# A helical minibinder against a HerA barrel domain-containing protein

The binder covered a mostly helical surface near the C-terminal end of the target sequence, where lysines and arginines lay among nonpolar side chains and a tyrosine. The target was a helicase HerA barrel domain-containing protein from unclassified Candidatus Dadabacteria, or possibly one domain of it. All structures and binding outcomes here were predicted by computer, and none was measured.

Target sequence: MSDYIGEVVESGTKGFIARSPRVGEAPPFGSFVRTDAGSPVYGLVYEIITGSREPGRKPDAYDMSMEELRREQPQIFELLKTEFHVLTLGYLEAGKIRFALSPLPPPLHSFVIECTDDEKEALSSEDFFLRAIITSPNVPADDLIISSLLGAQRARKNDKDFMVRMGKSLSRFLKDDYERLASILRRLL

Starting binder, 64 residues: PPPPSPSSEAEVDRLLDRFQAEIKKIHKSGGDYNDDALDRIVDRLIERLIEVASADRADRRARR

In silico complex, binder last:
Amino acid sequence: MSDYIGEVVESGTKGFIARSPRVGEAPPFGSFVRTDAGSPVYGLVYEIITGSREPGRKPDAYDMSMEELRREQPQIFELLKTEFHVLTLGYLEAGKIRFALSPLPPPLHSFVIECTDDEKEALSSEDFFLRAIITSPNVPADDLIISSLLGAQRARKNDKDFMVRMGKSLSRFLKDDYERLASILRRLL
Amino acid sequence: PPPPSPSSEAEVDRLLDRFQAEIKKIHKSGGDYNDDALDRIVDRLIERLIEVASADRADRRARR
């Protein structure tokens, strides 16, 4: 029995990859997560991939429903892995969240858990997570902005003032691309 | 939760369309506004968009 949602299998200062303990289960896209440590590294889930444990191999197509597969061929799920990719937002130092890259990346095999609502509030107390998304070249930025904002707002009990502050921050980050800003706001609201 | 009412979505869409049109005019005219003035215009739009969207959601919850 595990009470974690992932285990770090690839680690970097800008982000890490964690493997889910159960194929097909992962924290949702845009979720705030952390390493389960005294000095956690915090991040956002920006990609979730299920595929073969064997590199470069694609699973066979069986032409069965998922219910049929689980009943008739349960062993094929043992050949799969589910991994999620995390963009680093910050780390805990001396009881405070530092919105910066951790001096060292999380150790391999570190456990990963979802952030609590209080941690989501702390991570979204400033607009640094939006800056991290916008400046990261390999994340689906607009979708990640939308998902993370909705998650943070739910953690804050749908605080309207929070969303106003974040909308204003986005307008400054996207000053030369107001069509992109309008597109994000249309999807967010 | 159910989607917002069509009138609320239409109002947000109209506000966003007007915003985009206004910004295009400002860019086309060679920046008649200084940065502070443009920021105030954008801030007021964002406040209004969020207020419209939030008020409609509150009205729907109150009627349920």
């Amino acid at each position: 029995m595990s009470d974690y949602i992932g285990e770090v299998v690839e680690s970097g200062t800008k982000g890490f990859i964690a493997r889910s303990p159960r194929v097909g289960e992962a924290p949702p896209f845009g979720s705030f997560v952390r390493t389960d440590a005294g000095s956690p590294v915090y991040g956002l889930v920006y990609e979730i991939i299920t595929g073969s444990r064997e590199p470069g191999r694609k699973p066979d197509a069986y032409d069965m429903s998922m219910e049929e597969l689980r009943r008739e061929q349960p062993q094929i799920f043992e050949l799969l892995k589910t991994e999620f990719h995390v963009l680093t937002l910050g780390y805990l130092e001396a009881g405070k969240i530092r919105f910066a890259l951790s001096p060292l990346p999380p150790p391999l095999h570190s456990f990963v858990i979802e952030c609590t609502d209080d941690e989501k509030e702390a991570l979204s107390s400033e607009d640094f997570f939006l800056r991290a998304i916008i400046t990261s070249p390999n994340v689906p930025a607009d979708d990640l902005i939308i998902s993370s904002l909705l998650g943070a707002q739910r953690a804050r009990k749908n605080d309207k003032d929070f969303m106003v502050r974040m909308g204003k921050s986005l307008s400054r980050f996207l000053k030369d691309d107001y069509e992109r800003l309008a597109s994000i706001l249309r999807r967010l609201l | 939760p159910p989607p917002p009412s069509p009138s609320s979505e239409a109002e947000v869409d109209r506000l966003l369309d007007r915003f985009q049109a206004e910004i295009k005019k400002i860019h086309k005219s060679g920046g008649d506004y200084n940065d502070d003035a443009l920021d105030r215009i954008v801030d007021r739009l964002i406040e209004r968009l969020i207020e419209v969207a939030s008020a409609d959601r509150a009205d729907r919850r109150a009627r349920r």

On binder helix 1, D13 and D17 formed salt bridges with target R186, L16 and Q20 lay against target A182, and F19 and I23 met target Y178. On helix 2, D39, D43 and E47 paired with the target's basic patch of K168, R172 and K175, while I46, I50 and S54 followed the target helix from K168 back to K160. Each design was made from the running best and compared with it.

## The basic patch and the surface around target Y178

D39Y/D43I was predicted to be severely damaging. Binder D39 had formed salt bridges with target R172 and K175, and D43 had paired with R172 while resting against K168. The edited binder could not be placed reliably. Removing negative charge opposite a basic patch was the likely cause, though neither edit was tested alone.

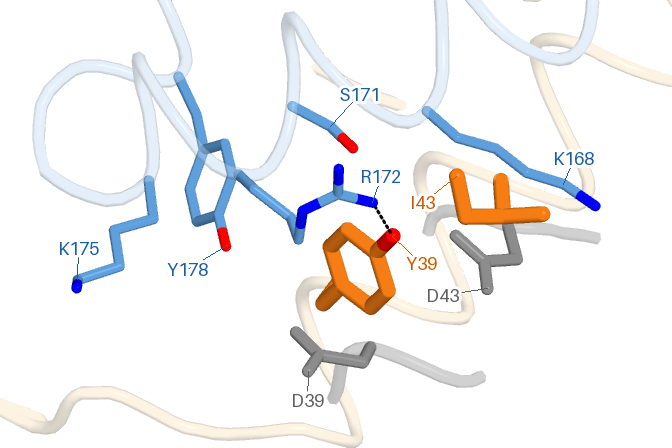
Binder edits D39Y/D43I near target K168, R172 and K175, with old side chains in gray, new ones in orange and target residues in blue. Dashes in these pictures mark polar contacts in a single prediction; only those that persist from model to model count as bonds in the text.

F19M/I23F gave a poorer predicted binder than the start. Both original side chains had leaned on target Y178, and no dependable pose emerged for their replacements. Moving the aromatic ring one turn along helix 1 may have spoiled the fit around the tyrosine, even though both positions stayed hydrophobic.

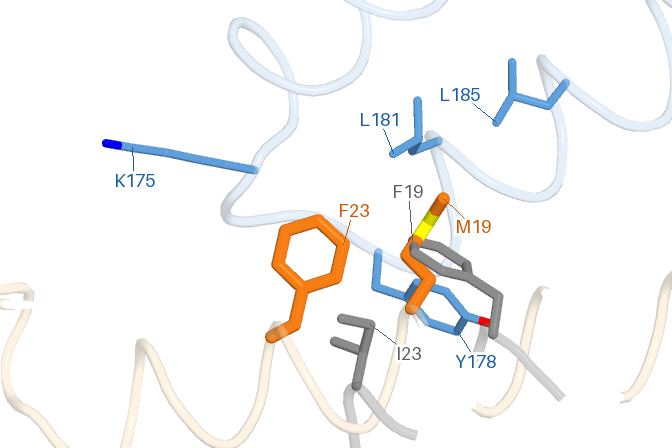
Binder edits F19M/I23F with target K175, Y178, L181 and L185.

With E47D/S54P, the modelled interaction became much weaker. Binder E47 had made a salt bridge with target K168, and S54 had touched target K160, but the new arrangement was uncertain. Aspartate has a shorter reach than glutamate, and proline interrupts a helix's backbone hydrogen bonding, so either edit could have contributed.

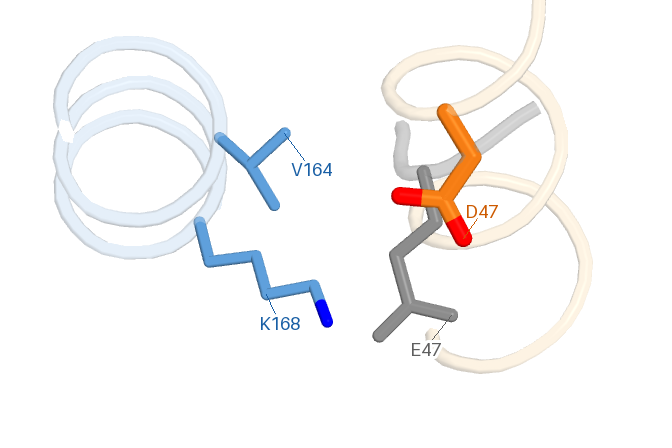
Binder edit E47D beside target V164 and K168.

D13L/D39Q was predicted to be very harmful. It neutralized an acid on each helix: D13, the partner of target R186, and D39, the partner of target R172 and K175. No trustworthy complex resulted. Lost charge pairing was again a plausible explanation, and the starting design remained the running best.

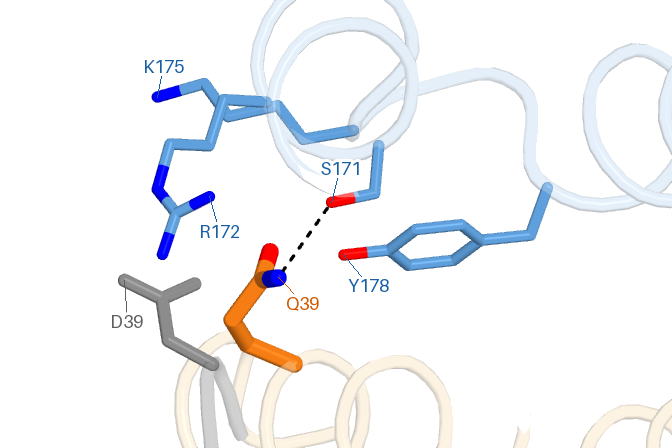
Binder edit D39Q with target S171, R172, K175 and Y178.

## The nonpolar face of helix 2

S54F was predicted to be advantageous and became the running best. The serine had touched only target K160, whereas the phenylalanine also reached target M163, suggesting that the ring covered nonpolar surface beyond a small side chain's reach. Elsewhere, binder A53 settled against target L189, and binder Q20 gained packing and a hydrogen bond with target E179.

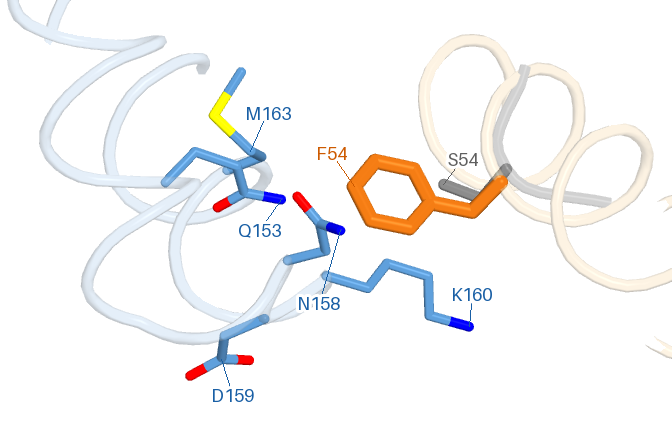
Binder edit S54F among target Q153, N158, D159, K160 and M163.

L49E/A53N, added to the S54F design, made a far poorer predicted binder. Binder L49 had grazed target L185 and L189, and A53 had sat against L189. The variant found no convincing pose. Acid and amide groups are costly to withdraw from water, and these leucine side chains probably offered nothing in return.

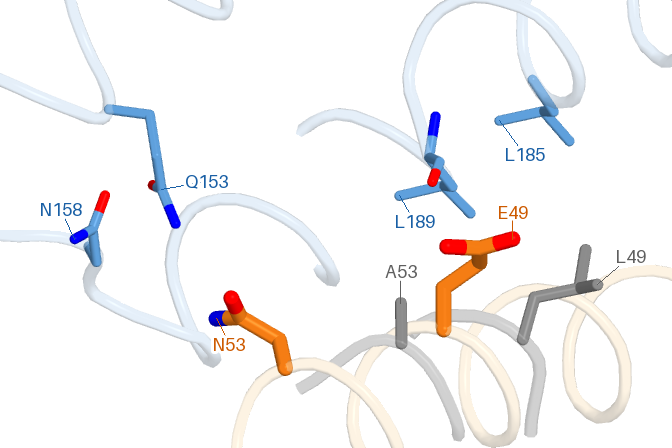
Binder edits L49E/A53N, laid onto the earlier design's pose, near target L185 and L189.

I46L/E47Q weakened the modelled interaction greatly. Binder I46 had fitted against target G167, K168 and L185, with E47 bridging to K168, and the replacements' contacts could not be established. Glycine lets a neighbouring side chain approach the helix backbone closely, so leucine's different branching may have mattered, as may the loss of the glutamate's charge.

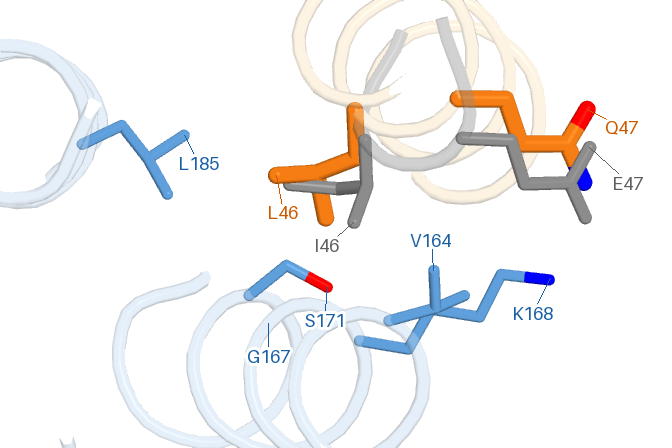
Binder edits I46L/E47Q with target V164, G167, K168 and L185.

The pair F19V/I46Y was predicted to be highly damaging. It removed the ring that had met target Y178 and put a much larger residue where I46 had met target G167, K168 and L185. The binding mode was left unresolved. Crowding at position 46 seemed plausible, but could not be separated from lost packing at position 19.

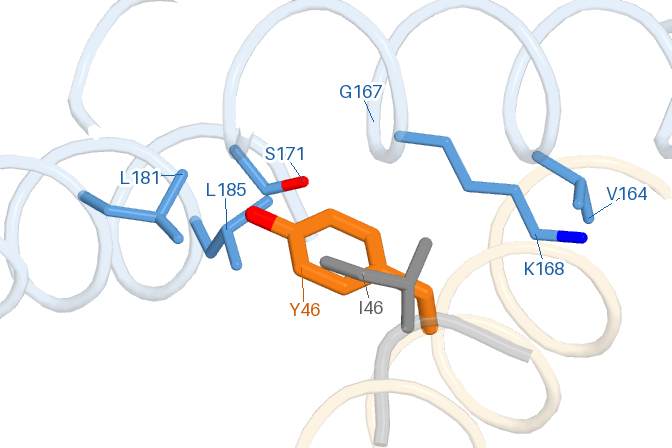
Binder edit I46Y, laid onto the earlier design's pose, with target G167, K168, L181 and L185.

## Around target R186 and L189

P4L/H27K gave a better predicted binder, and both edits joined S54F in the running best. Neither P4, in the N-terminal loop, nor H27, in helix 1, had held a steady target contact. The new L4 only brushed target L189, and K27 had no consistent partner. Binder P1 gained contact with target L150, and F54 with target D159. Meanwhile, binder L16 left target L185, D17 lost its salt bridge to target R186, and Q20 stopped packing against target E179. These mixed shifts did not clearly explain the gain or assign it to either edit.

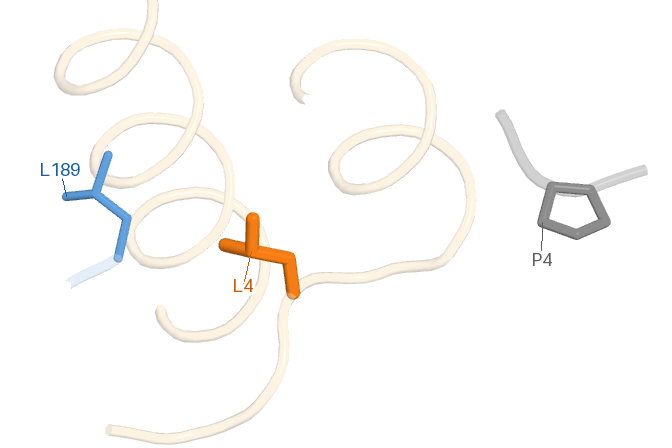
Binder edit P4L near target L189, with the old binder laid onto the new pose.

E9L was predicted to be tolerated, with essentially no change, and was not carried forward. In the running best, binder E9 on helix 1 had formed a salt bridge with target R186, while the leucine made no lasting target contact. That bridge appeared dispensable, perhaps because binder D13 also paired with the arginine.

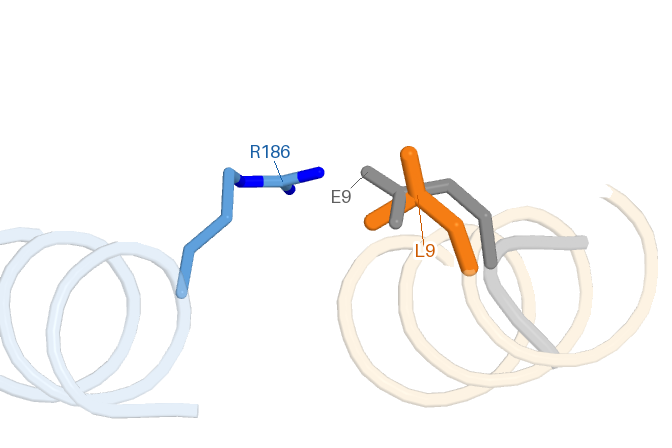
Binder edit E9L beside target R186.

## Helix 2 between target K160 and L189

After I50K/A53D, the modelled interaction was far weaker. Binder I50 had nestled among target K160, M163, V164 and L189, and A53 had also met L189. The variant had no reliable placement. The likeliest reading was that charged groups suited this largely hydrophobic patch poorly, with the new lysine possibly also repelled by target K160.

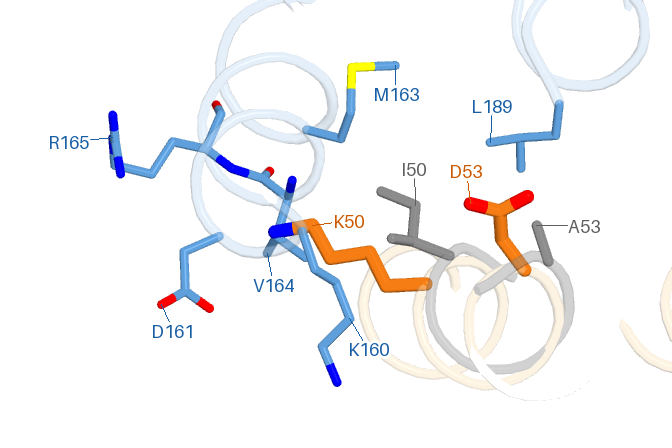
Binder edits I50K/A53D, laid onto the earlier design's pose, with target K160, M163, V164 and L189.

L49Y was predicted to be strongly harmful. Binder L49 had rested on target L185, and the tyrosine kept that contact while also reaching target L189. The contacts therefore did not explain the loss. The ring's bulk or its polar hydroxyl may have been awkward between the helices, and touching more of the target was no guarantee of a better prediction.

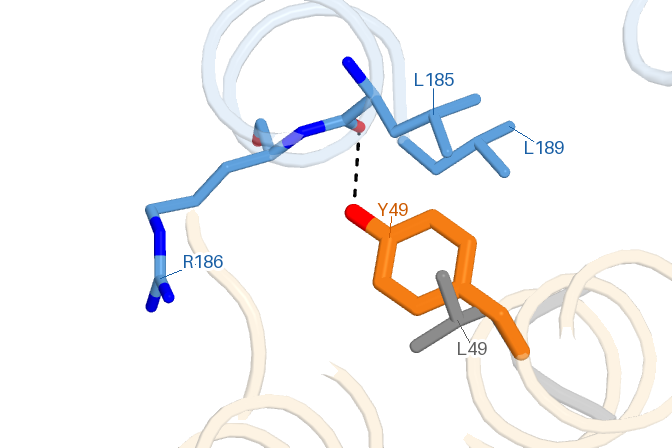
Binder edit L49Y with target L185, R186 and L189.

I50M/F54L produced a poorer predicted binder. M50 kept the isoleucine's contacts with target M163, V164 and L189 but lost K160. L54 held on to target K160 but gave up the loop residues N158 and D159, which the phenylalanine had covered. Binder V12, V42 and I46 gained packing, whereas D39 and A53 lost some, and binder E51 lost its salt bridge to target K160. Side-chain shape seemed to matter here as well as hydrophobicity.

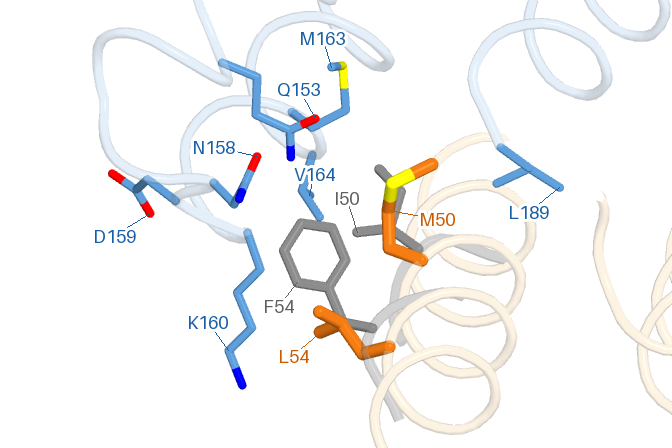
Binder edits I50M/F54L among target N158, D159, K160, M163, V164 and L189.

I46L/R57I was predicted to be very damaging. Binder I46 had lain against target G167 and K168, and R57 had hydrogen-bonded to the backbone of target L189, which an isoleucine side chain cannot do. No clear pose was obtained. Leucine at position 46 had again accompanied a large loss, but each time its companion edit could have been responsible.

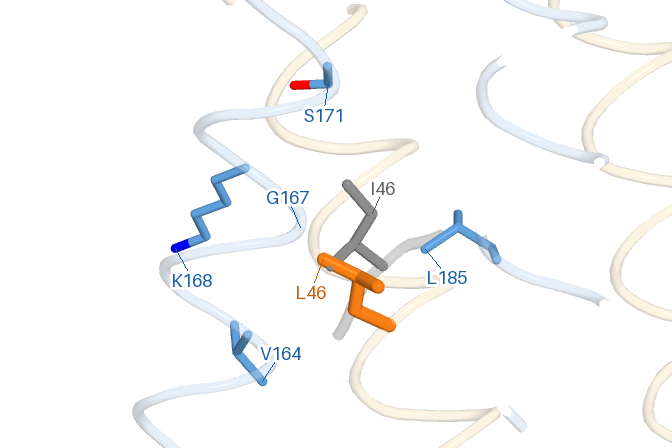
Binder edit I46L with target V164, G167, K168, S171 and L185.

## The N-terminal loop and the helix faces

P1S/I46E made the modelled interaction much weaker. Binder P1 had touched target L150, and I46 had covered target G167 and K168. The variant's position on the target was uncertain. Although K168 was nearby, a carboxylate pressed against the target helix was probably a poor substitute for nonpolar packing. An effect of the serine could not be excluded.

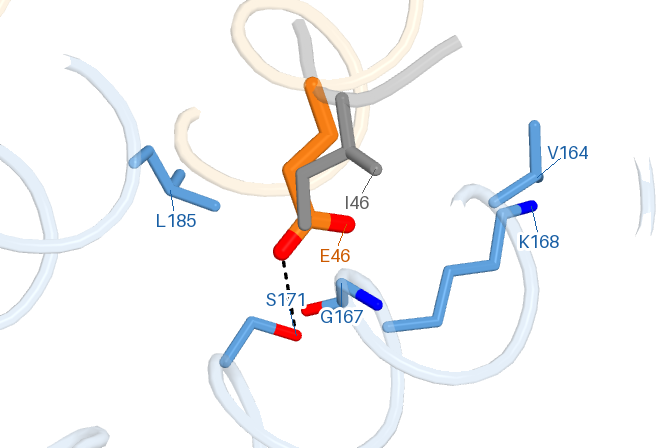
Binder edit I46E with target V164, G167, K168, S171 and L185.

P1Q/F19Y was predicted to be helpful and became the running best. Q1 exchanged the proline's contact with target L150 for a hydrogen bond to the backbone of target L188. Y19 only skimmed target Y178, where the phenylalanine had packed. However, Y178 gained a hydrogen bond with the backbone of binder L16 and contacts with binder Q20 and L45, while losing binder V42. Either the new loop anchor or this rearrangement could have supplied the benefit.

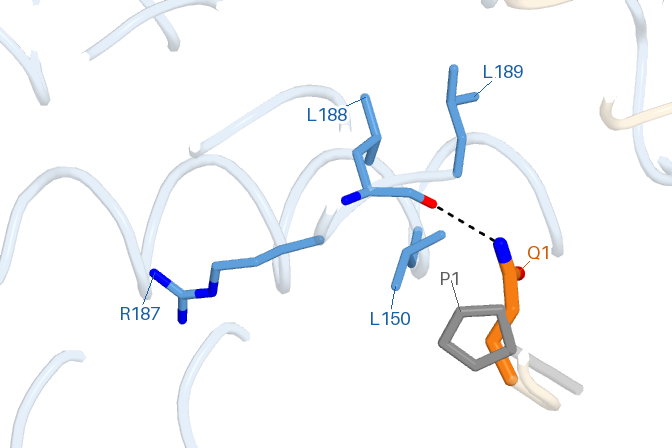
Binder edit P1Q with target L150, R187, L188 and L189.

V12L/E51D was predicted to be harmless but brought no clear gain, so it was not kept. Binder V12 had lacked a steady contact, and L12 reached target L189 only marginally. D51 preserved the glutamate's salt bridge to target K160, and binder F54 regained target M163. The flexible lysine may have accommodated the shorter acid.

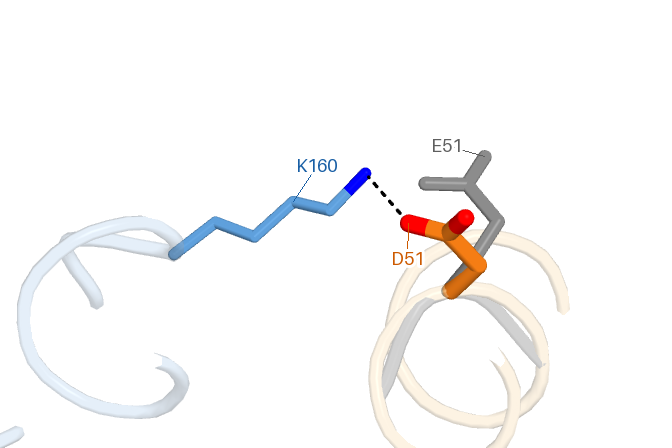
Binder edit E51D beside target K160.

## The whole interface

The best design overall carried P1Q/P4L/F19Y/H27K/S54F and was a far better predicted binder than the start. In its confidently modelled interface, binder L4 rested against target L189, and K27 hydrogen-bonded to the backbone of target K175.

Final binder: QPPLSPSSEAEVDRLLDRYQAEIKKIKKSGGDYNDDALDRIVDRLIERLIEVAFADRADRRARR

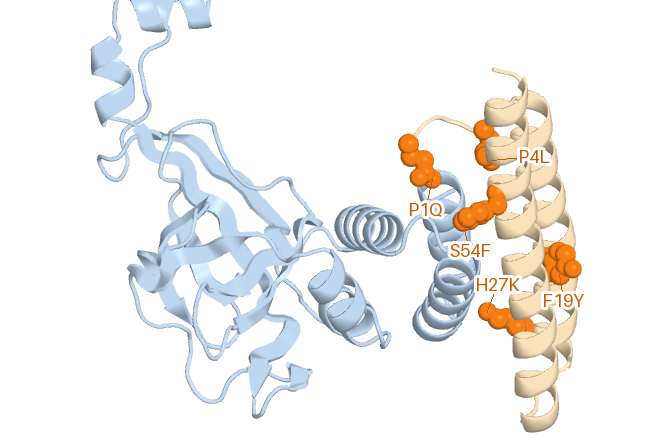
The whole final complex, with the target in pale blue, the binder in pale orange and side chains that differ from the start as orange spheres.

The predictions favored a closely fitted nonpolar face on binder helix 2: isoleucine at 46 over target G167, leucine at 49, isoleucine at 50 against target M163 and V164, and alanine at 53 beside target L189. Phenylalanine at 54, next to target K160, was the only gain traced to a single edit. They also favored keeping acids at binder 39, 43 and 47 opposite the basic patch, and at 13 opposite target R186, although that evidence came from paired edits. Binder L16, Q20, I23 and L45 surrounded target Y178, while polar side chains at 1, 27 and 57 reached the target backbone.

Binder positions 9, 12 and 51 accepted the substitutions tried. The predictions disfavored tyrosine at 49, along with designs that neutralized the central acids, replaced I46, put charges on the nonpolar face or introduced proline into helix 2.